Interviewer: What stands out at this site on the replication protein from Chloroflexota?

Designer: A tryptophan, whose broad ring lies on a helix near other hydrophobic side chains. Every structure and binding effect we discuss is computed, not measured.

Interviewer: The target sequence, possibly a single domain, is: MTQIIKTFTPGKEREQLSKAIVITIRNFMRQTEPDADTVDMVAFIILALREISDGIDQSVAAWEKRGYWVKADKYRLEWQWTGEFSSKLGLAFDALEWKTISTLLIEIMHRFGNLKVSDRHRMGKPWMGANLQYQKQRK

The starting 67-residue minibinder is: QEERKKLKELRKEYKKAEKKYNKKLDEYEKEDEGDDYILYELLAFGTERIALLMEIKELEKKIEEEE

The predicted pose of the binder on its target:
């Protein structure tokens, strides 16, 4: 039997995506000079924030269907910035507005300030191929 | 003409950003762990440095294409 990879719970998936974003920003700032990875890094952050936001929307809908309105509202308020920042970063990326991109990346890091990610993590390069994926989704 | 003037200004900005980043990196490496403020500044200066390099690279390509 080959290894069967179980899907993460919504909360676990969100935690992994958040860590990958932090790792990607750390790699972005440490570059000696920009290359094709630089573009992939920004594209990855856009897509990862969008995926977090979509996951939040799904969780909120499930809780509202069960009548947990207070919990749903609290959760939405905690995470709604992810969709907003994905949109803003996408616009800046499409326009090649690199100073705006840097400001947004710094603000994203501030939002994840409580997240502990070791410098010796083993996530590799989560951003690989992200620009191609991003451009396909834009059509 | 004006693009070469802007390129010179961006290169001057980059030189300042590079100095800020390198100074903060040296401070970060000398500190014992746990000072989140120094790490936050290092990240800010580093992302600003890369952004300027990207702007320089794009302007250099634009100038090259016009020749």
């Amino acid at each position: 039997m080959t290894q069967i990879i179980k899907t993460f719970t919504p909360g676990k998936e969100r935690e992994q995506l958040s860590k990958a974003i932090v790792i990607t920003i750390r790699n972005f700032m440490r570059q000696t000079e920009p290359d094709a990875d630089t573009v992939d890094m920004v594209a990855f952050i856009i897509l990862a924030l969008r995926e977090i936001s979509d996951g939040i929307d799904q969780s909120v809908a499930a809780w509202e269907k069960r009548g947990y309105w207070v919990k749903a509202d609290k959760y939405r308020l905690e995470w709604q910035w992810t969709g907003e920042f994905s949109s803003k970063l996408g616009l800046a990326f499409d326009a090649l507005e690199w100073k705006t991109i840097s400001t947004l990346l710094i603000e994203i890091m501030h939002r994840f300030g409580n997240l502990k990610v070791s410098d010796r993590h083993r996530m590799g390069k989560p951003w690989m191929g992200a620009n191609l994926q991003y451009q396909k989704q834009r059509k | 003409q004006e693009e070469r003037k802007k390129l010179k200004e961006l290169r001057k900005e980059y030189k300042k950003a590079e100095k800020k980043y390198n100074k903060k990196l040296d401070e970060y490496e000398k500190e014992d762990e746990g000072d989140d403020y120094i790490l936050y500044e290092l990240l800010a200066f580093g992302t600003e440095r890369i952004a300027l390099l990207m702007e320089i690279k794009e302007l250099e390509k634009k100038i090259e294409e016009e020749e």

How do they meet?

Designer: Mainly through the binder's second helix, which lies across the target's Phe28, Met29, Trp98 and Ile106. All mutations are in the binder, and each candidate is built on and compared with the incumbent, the best design so far.

Interviewer: Is the candidate with Arg49Glu and Ala51Lys a stronger binder?

Designer: No, it's predicted to be far weaker, with no reliable pose. Arg49 hydrogen-bonds to the backbone of target Met29 and Gln31, and glutamate cannot donate such bonds. Lysine also puts a long, charged chain where a small alanine meets target Trp98. Either could be responsible.

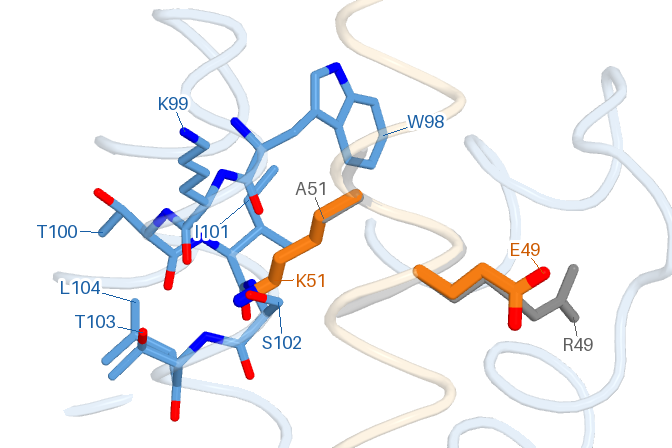
Ala51Lys and Arg49Glu are laid onto the earlier pose near target Trp98 and Ser102, with old side chains gray, new ones orange and target residues blue. Only one of the repeated predictions is pictured each time, with dashes for its possible hydrogen bonds; some don't hold up in repeat predictions, and the text doesn't count them.

Interviewer: True or false: Arg49Leu with Glu55Thr costs some binding.

Designer: True, the predicted loss is large, and again no pose is trustworthy. Leucine has no side-chain donor for the target backbone, while threonine may fall short of target Trp98 and Lys99, which Glu55 rests against.

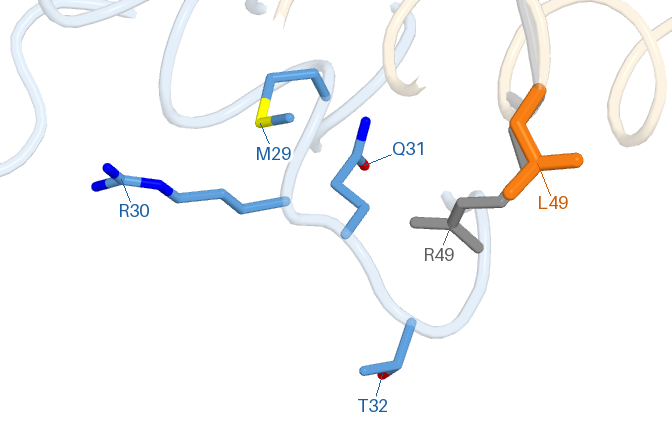
Arg49Leu is shown with target Met29 through Thr32.

Interviewer: How does Tyr21Gln with Ala51Gly stack up against the incumbent?

Designer: Far behind in predicted binding. Tyr21, on the first helix, grazes target Met29 and Arg30; glutamine grazes only Met29. Glycine lacks the methyl that sits against target Trp98, and the binder's Glu58 loses its hold on target Leu96 and Trp98. This pair alone can't tell us which mutation matters more.

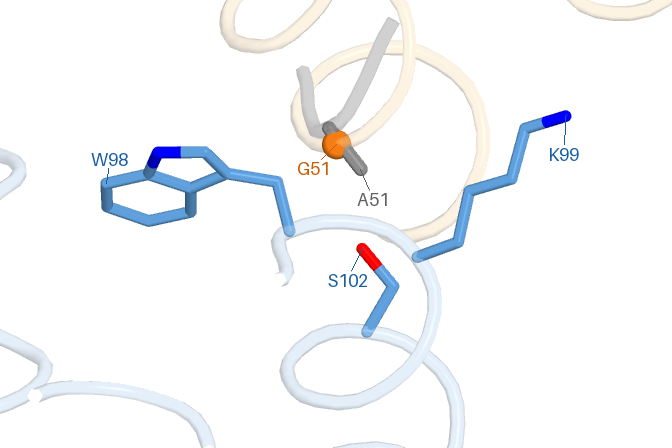
Ala51Gly is shown with target Trp98, Lys99 and Ser102.

Interviewer: Do Leu42Tyr and Leu43Asp make a stronger binder?

Designer: No, a weaker one in the model. Tyrosine keeps the contact with target Met29. But where Leu43 nestles against target Arg26, Met29 and Met109, aspartate only skims the methionines, which are probably poor company for a charge. The binder's Glu58 loses its contacts here too.

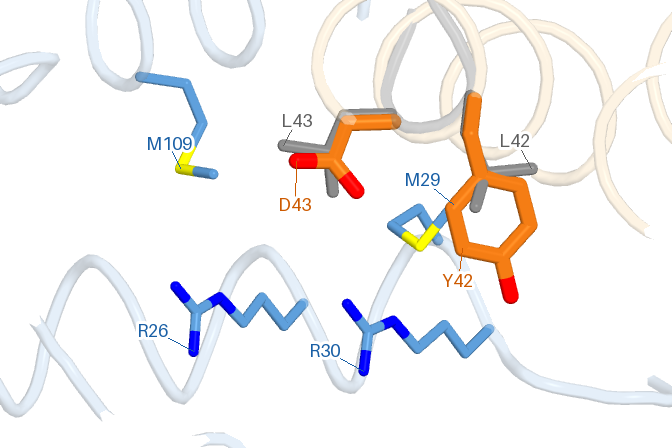
Leu43Asp and Leu42Tyr are shown with target Arg26, Met29 and Met109.

Interviewer: True or false: Arg49Tyr with Leu53Met gives up binding.

Designer: True, a great deal by prediction, and the binder has no dependable placement. Methionine is a modest change from the leucine lying on target Pro34, so I suspect the rigid tyrosine, which can't mimic arginine's multiple hydrogen bonds.

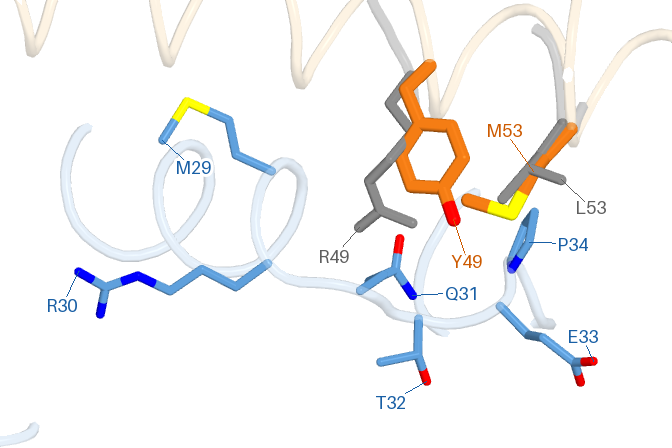
Arg49Tyr and Leu53Met are shown with target Met29 through Pro34.

Interviewer: Where does Arg49Tyr stand when paired with Glu55Asn?

Designer: Far behind in computed binding, also without a settled pose. Asparagine removes the negative charge beside target Lys99, but the mutation shared with the previous candidate points toward the missing arginine.

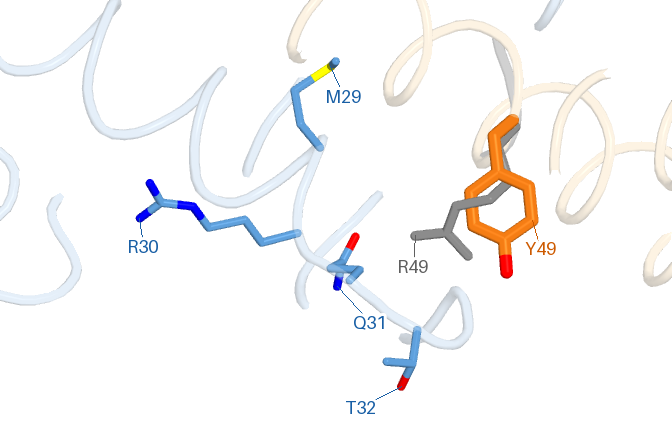
Arg49Tyr is shown with target Met29, Arg30, Gln31 and Thr32.

Interviewer: Is the candidate with Leu43Ile and Thr47Val stronger?

Designer: Yes, much stronger in the prediction, and it becomes the incumbent. Valine resembles threonine with a methyl replacing the hydroxyl, which plausibly suits this largely nonpolar patch. It keeps target Phe28, Ser102 and Ile106 and adds Leu105. Ile43 stays on target Met29 and Met109 but leaves Arg26. The binder's Glu48 now meets target Ile106, while its Glu55 eases off target Trp98.

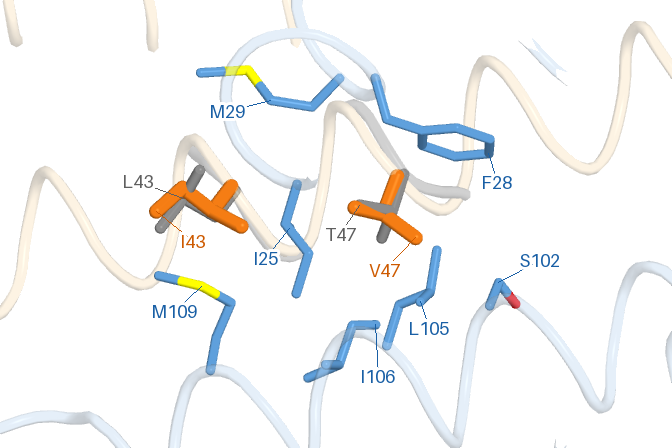
Thr47Val and Leu43Ile are shown with target Phe28, Met29, Leu105, Ile106 and Met109.

Interviewer: True or false: Lys30Glu with the reversal Ile43Leu sacrifices binding.

Designer: True, predicted binding drops. Binder position 30 has no lasting target contact with either side chain. Leu43 regains target Arg26, so the contacts don't explain the drop. Isoleucine's shape may fit better, though the charge reversal could contribute.

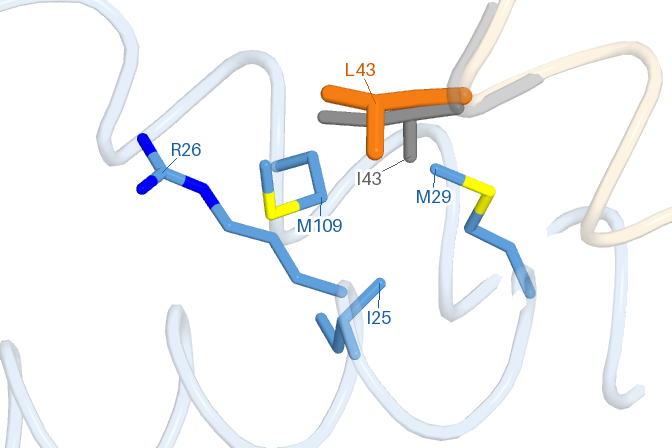
Ile43Leu is shown with target Arg26, Met29 and Met109.

Interviewer: How does Ile43Leu compare when it comes with Leu42Tyr?

Designer: It's modelled behind the incumbent. Position 42 still touches target Met29, and position 43 both target methionines, but the binder's Glu48 slips off target Ile106. With leucine trailing in both pairings, isoleucine seems to be preferred.

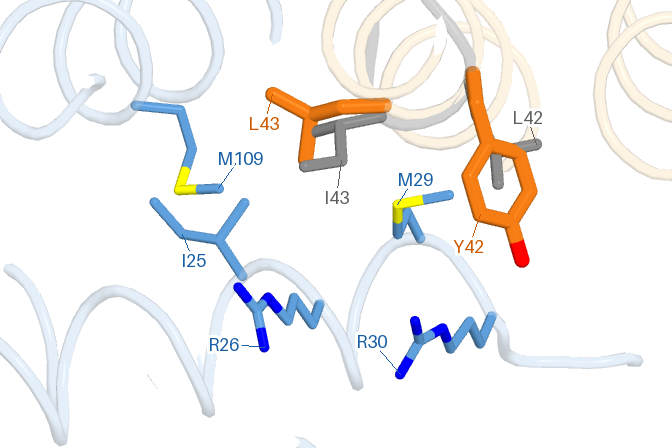
Ile43Leu and Leu42Tyr are shown with target Arg26, Met29 and Met109.

Interviewer: Do Tyr21Phe and Gly46Ala strengthen binding?

Designer: No, it's expected to be far weaker, and no convincing pose emerges. In the incumbent, Tyr21 leans on target Met29 and Gly46 just brushes it. There may be no room for alanine's methyl, or the tyrosine's hydroxyl may matter.

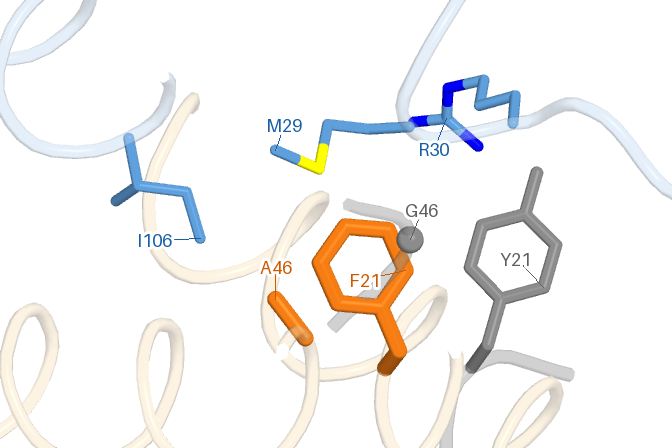
Tyr21Phe and Gly46Ala are shown with target Met29, Arg30 and Ile106.

Interviewer: True or false: Arg49Lys with Glu55Asp costs binding.

Designer: True, and heavily so in the model, although both charges are preserved. Lysine bonds to the backbone of target Gln31 but misses Met29. Aspartate gives up Glu55's faint contact with target Lys99. I infer that positive charge can't substitute for arginine's broad, forked tip.

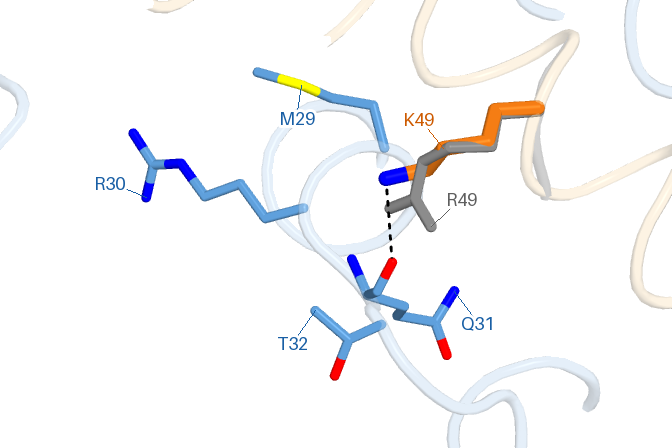
Arg49Lys is shown with target Met29 through Thr32.

Interviewer: How does Leu39Tyr with Leu53Ala measure up?

Designer: It's ahead in predicted binding and takes over as incumbent. Leu39 hardly reaches target Arg26, whereas the longer tyrosine hydrogen-bonds to it. Alanine still touches target Pro34, although the binder's Tyr21 loosens from target Met29. The new bond is a plausible reason, but the two mutations aren't separated.

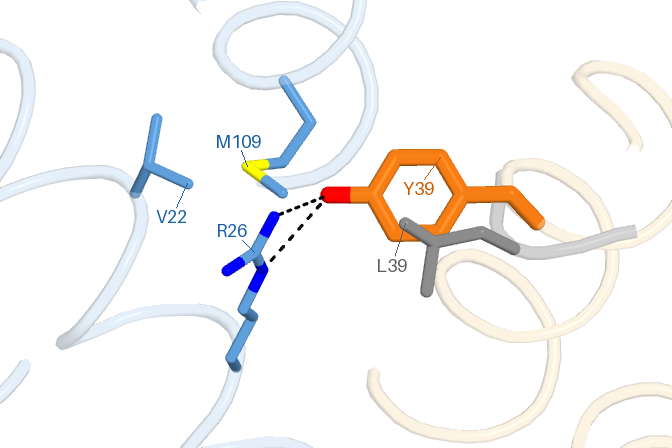
Leu39Tyr is shown with target Val22, Arg26 and Met109.

Interviewer: Is the candidate with Arg49Met and Ile50Val stronger?

Designer: No, it's computed to be weaker. Arg49 by now bonds to the backbone of target Met29, Gln31 and Thr32; methionine merely rests on Thr32. Valine keeps Ile50's partners, target Phe28, Met29 and Gln31. The binder's Tyr40 gains a bond to the backbone of target Gly113, apparently too little to compensate.

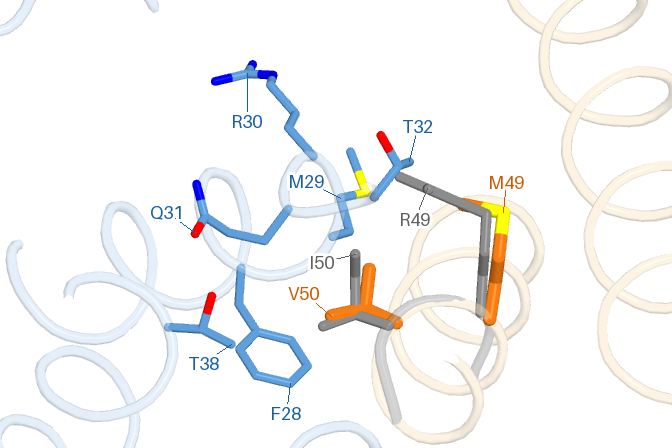
Ile50Val and Arg49Met are shown with target Phe28, Met29, Gln31 and Thr32.

Interviewer: True or false: Glu48Ile with Ala51Gly loses binding.

Designer: False; predicted binding is retained, and the incumbent stays. Isoleucine lies on target Ile106 just as glutamate does, while glycine only brushes target Phe28, Trp98 and Ser102. The binder's Glu13 and Glu55 gain salt bridges to target Lys99, and its Val47 backbone bonds to target Ser102, but its Lys57 loses a bond to the target's Pro34 backbone. These shifts may cancel.

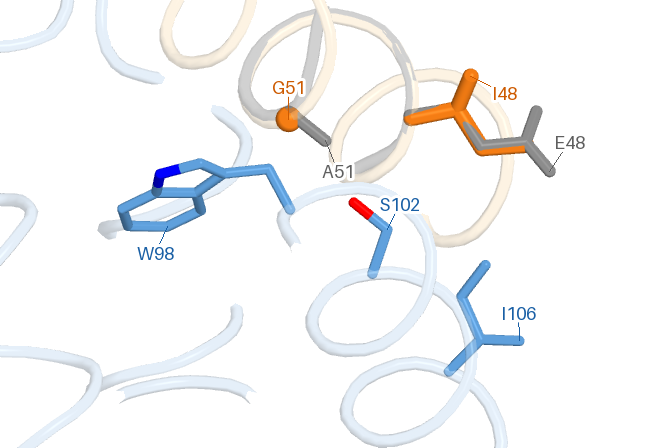
Glu48Ile and Ala51Gly are shown with target Trp98, Ser102 and Ile106.

Interviewer: Where does Tyr21Ile with Ala44Glu stand against the incumbent?

Designer: Far behind, by prediction. Isoleucine loses Tyr21's light touch on target Met29 and Arg30. Glutamate keeps Ala44's contact with target Ile106, but probably fits that hydrophobic spot poorly. The binder's Tyr28, Leu42 and Glu48 let go of target Asp119, Met29 and Ile106 respectively, though its Glu58 regains target Leu96 and Trp98.

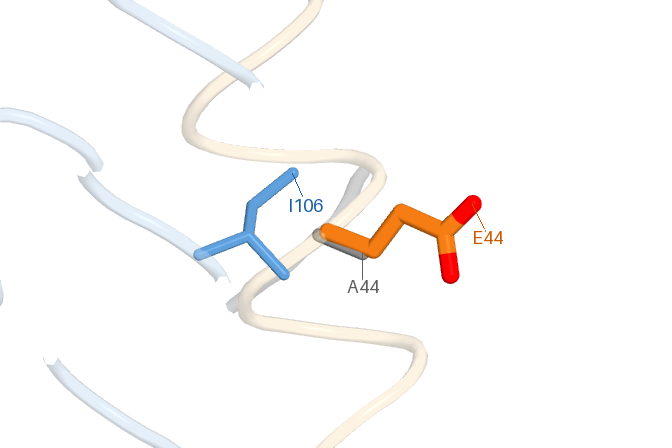
Ala44Glu is shown with target Ile106.

Interviewer: Do Tyr40Phe and Ala51Gly give a stronger binder?

Designer: No, it's expected to bind about as well, so neither is kept. The ring at position 40 stays on target His110, trading Met109 for Gly113, which suggests its hydroxyl is dispensable. Glycine again loosens the contact with target Trp98, and the binder's Tyr28 loses its bond to target Asp119.

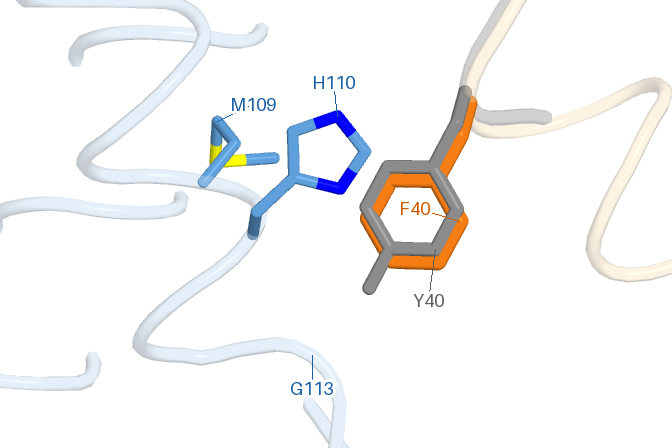
Tyr40Phe is shown with target Met109, His110 and Gly113.

Interviewer: True or false: Ala51Gly with Glu58Ile costs binding.

Designer: False; modelled binding holds about level, and the incumbent remains. Either side chain at position 58 only skims target Leu96 and Trp98. Glycine's looser contact may be offset as the binder's Glu13 pairs with target Lys99, its Val47 backbone bonds to target Ser102, and its Glu55 bonds to the target's Trp98 backbone. Glycine's tolerance here casts suspicion on Tyr21Gln for the earlier loss, though that was a different incumbent.

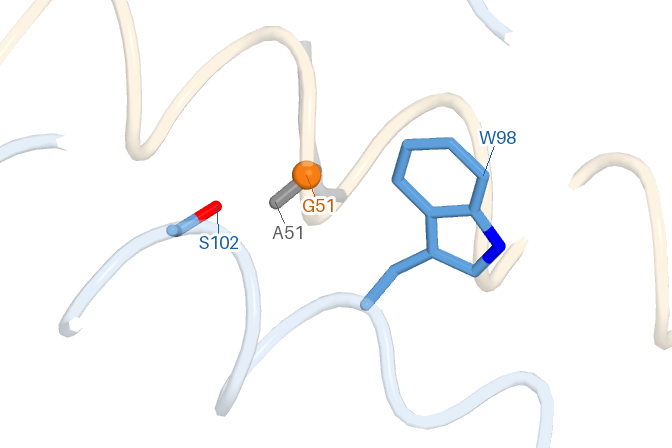
Ala51Gly is shown with target Trp98 and Ser102.

Interviewer: Which design is best overall?

Designer: The one carrying Leu39Tyr, Leu43Ile, Thr47Val and Leu53Ala. It's predicted to bind far better than the start, with a confidently modelled interface.

Its sequence is: QEERKKLKELRKEYKKAEKKYNKKLDEYEKEDEGDDYIYYELIAFGVERIALAMEIKELEKKIEEEE

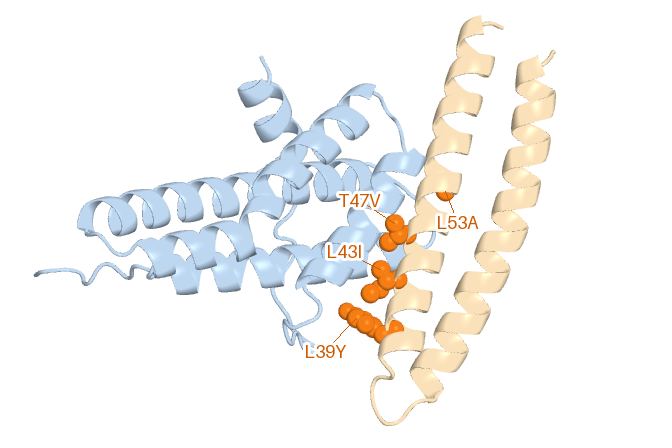
The final complex shows the target in pale blue, the binder in pale orange and side chains that differ from the start as orange spheres.

Interviewer: What does this target want from a binder?

Designer: The predictions favor a hydrophobic helix face with branched side chains at its center: Ile43 on target Met29 and Met109, Val47 among target Phe28, Leu105 and Ile106, and Ile50 on target Phe28 and Met29. The binder's Met54 covers target Pro34 and Trp98, and an aromatic ring at position 40 covers target His110.

Around that core they favor hydrogen bonds, above all from Arg49 to the target backbone at Met29, Gln31 and Thr32; every candidate replacing it falls behind. The binder's Tyr39 adds a bond to target Arg26. Small residues appear to suit binder positions 44, 46, 51 and 53, while 48 and 58 seem tolerant.

The predictions argue against charges at binder positions 43, 44 and 51, tyrosine at 42, and replacing Tyr21. Since the mutations all come in pairs, each of these preferences remains an inference.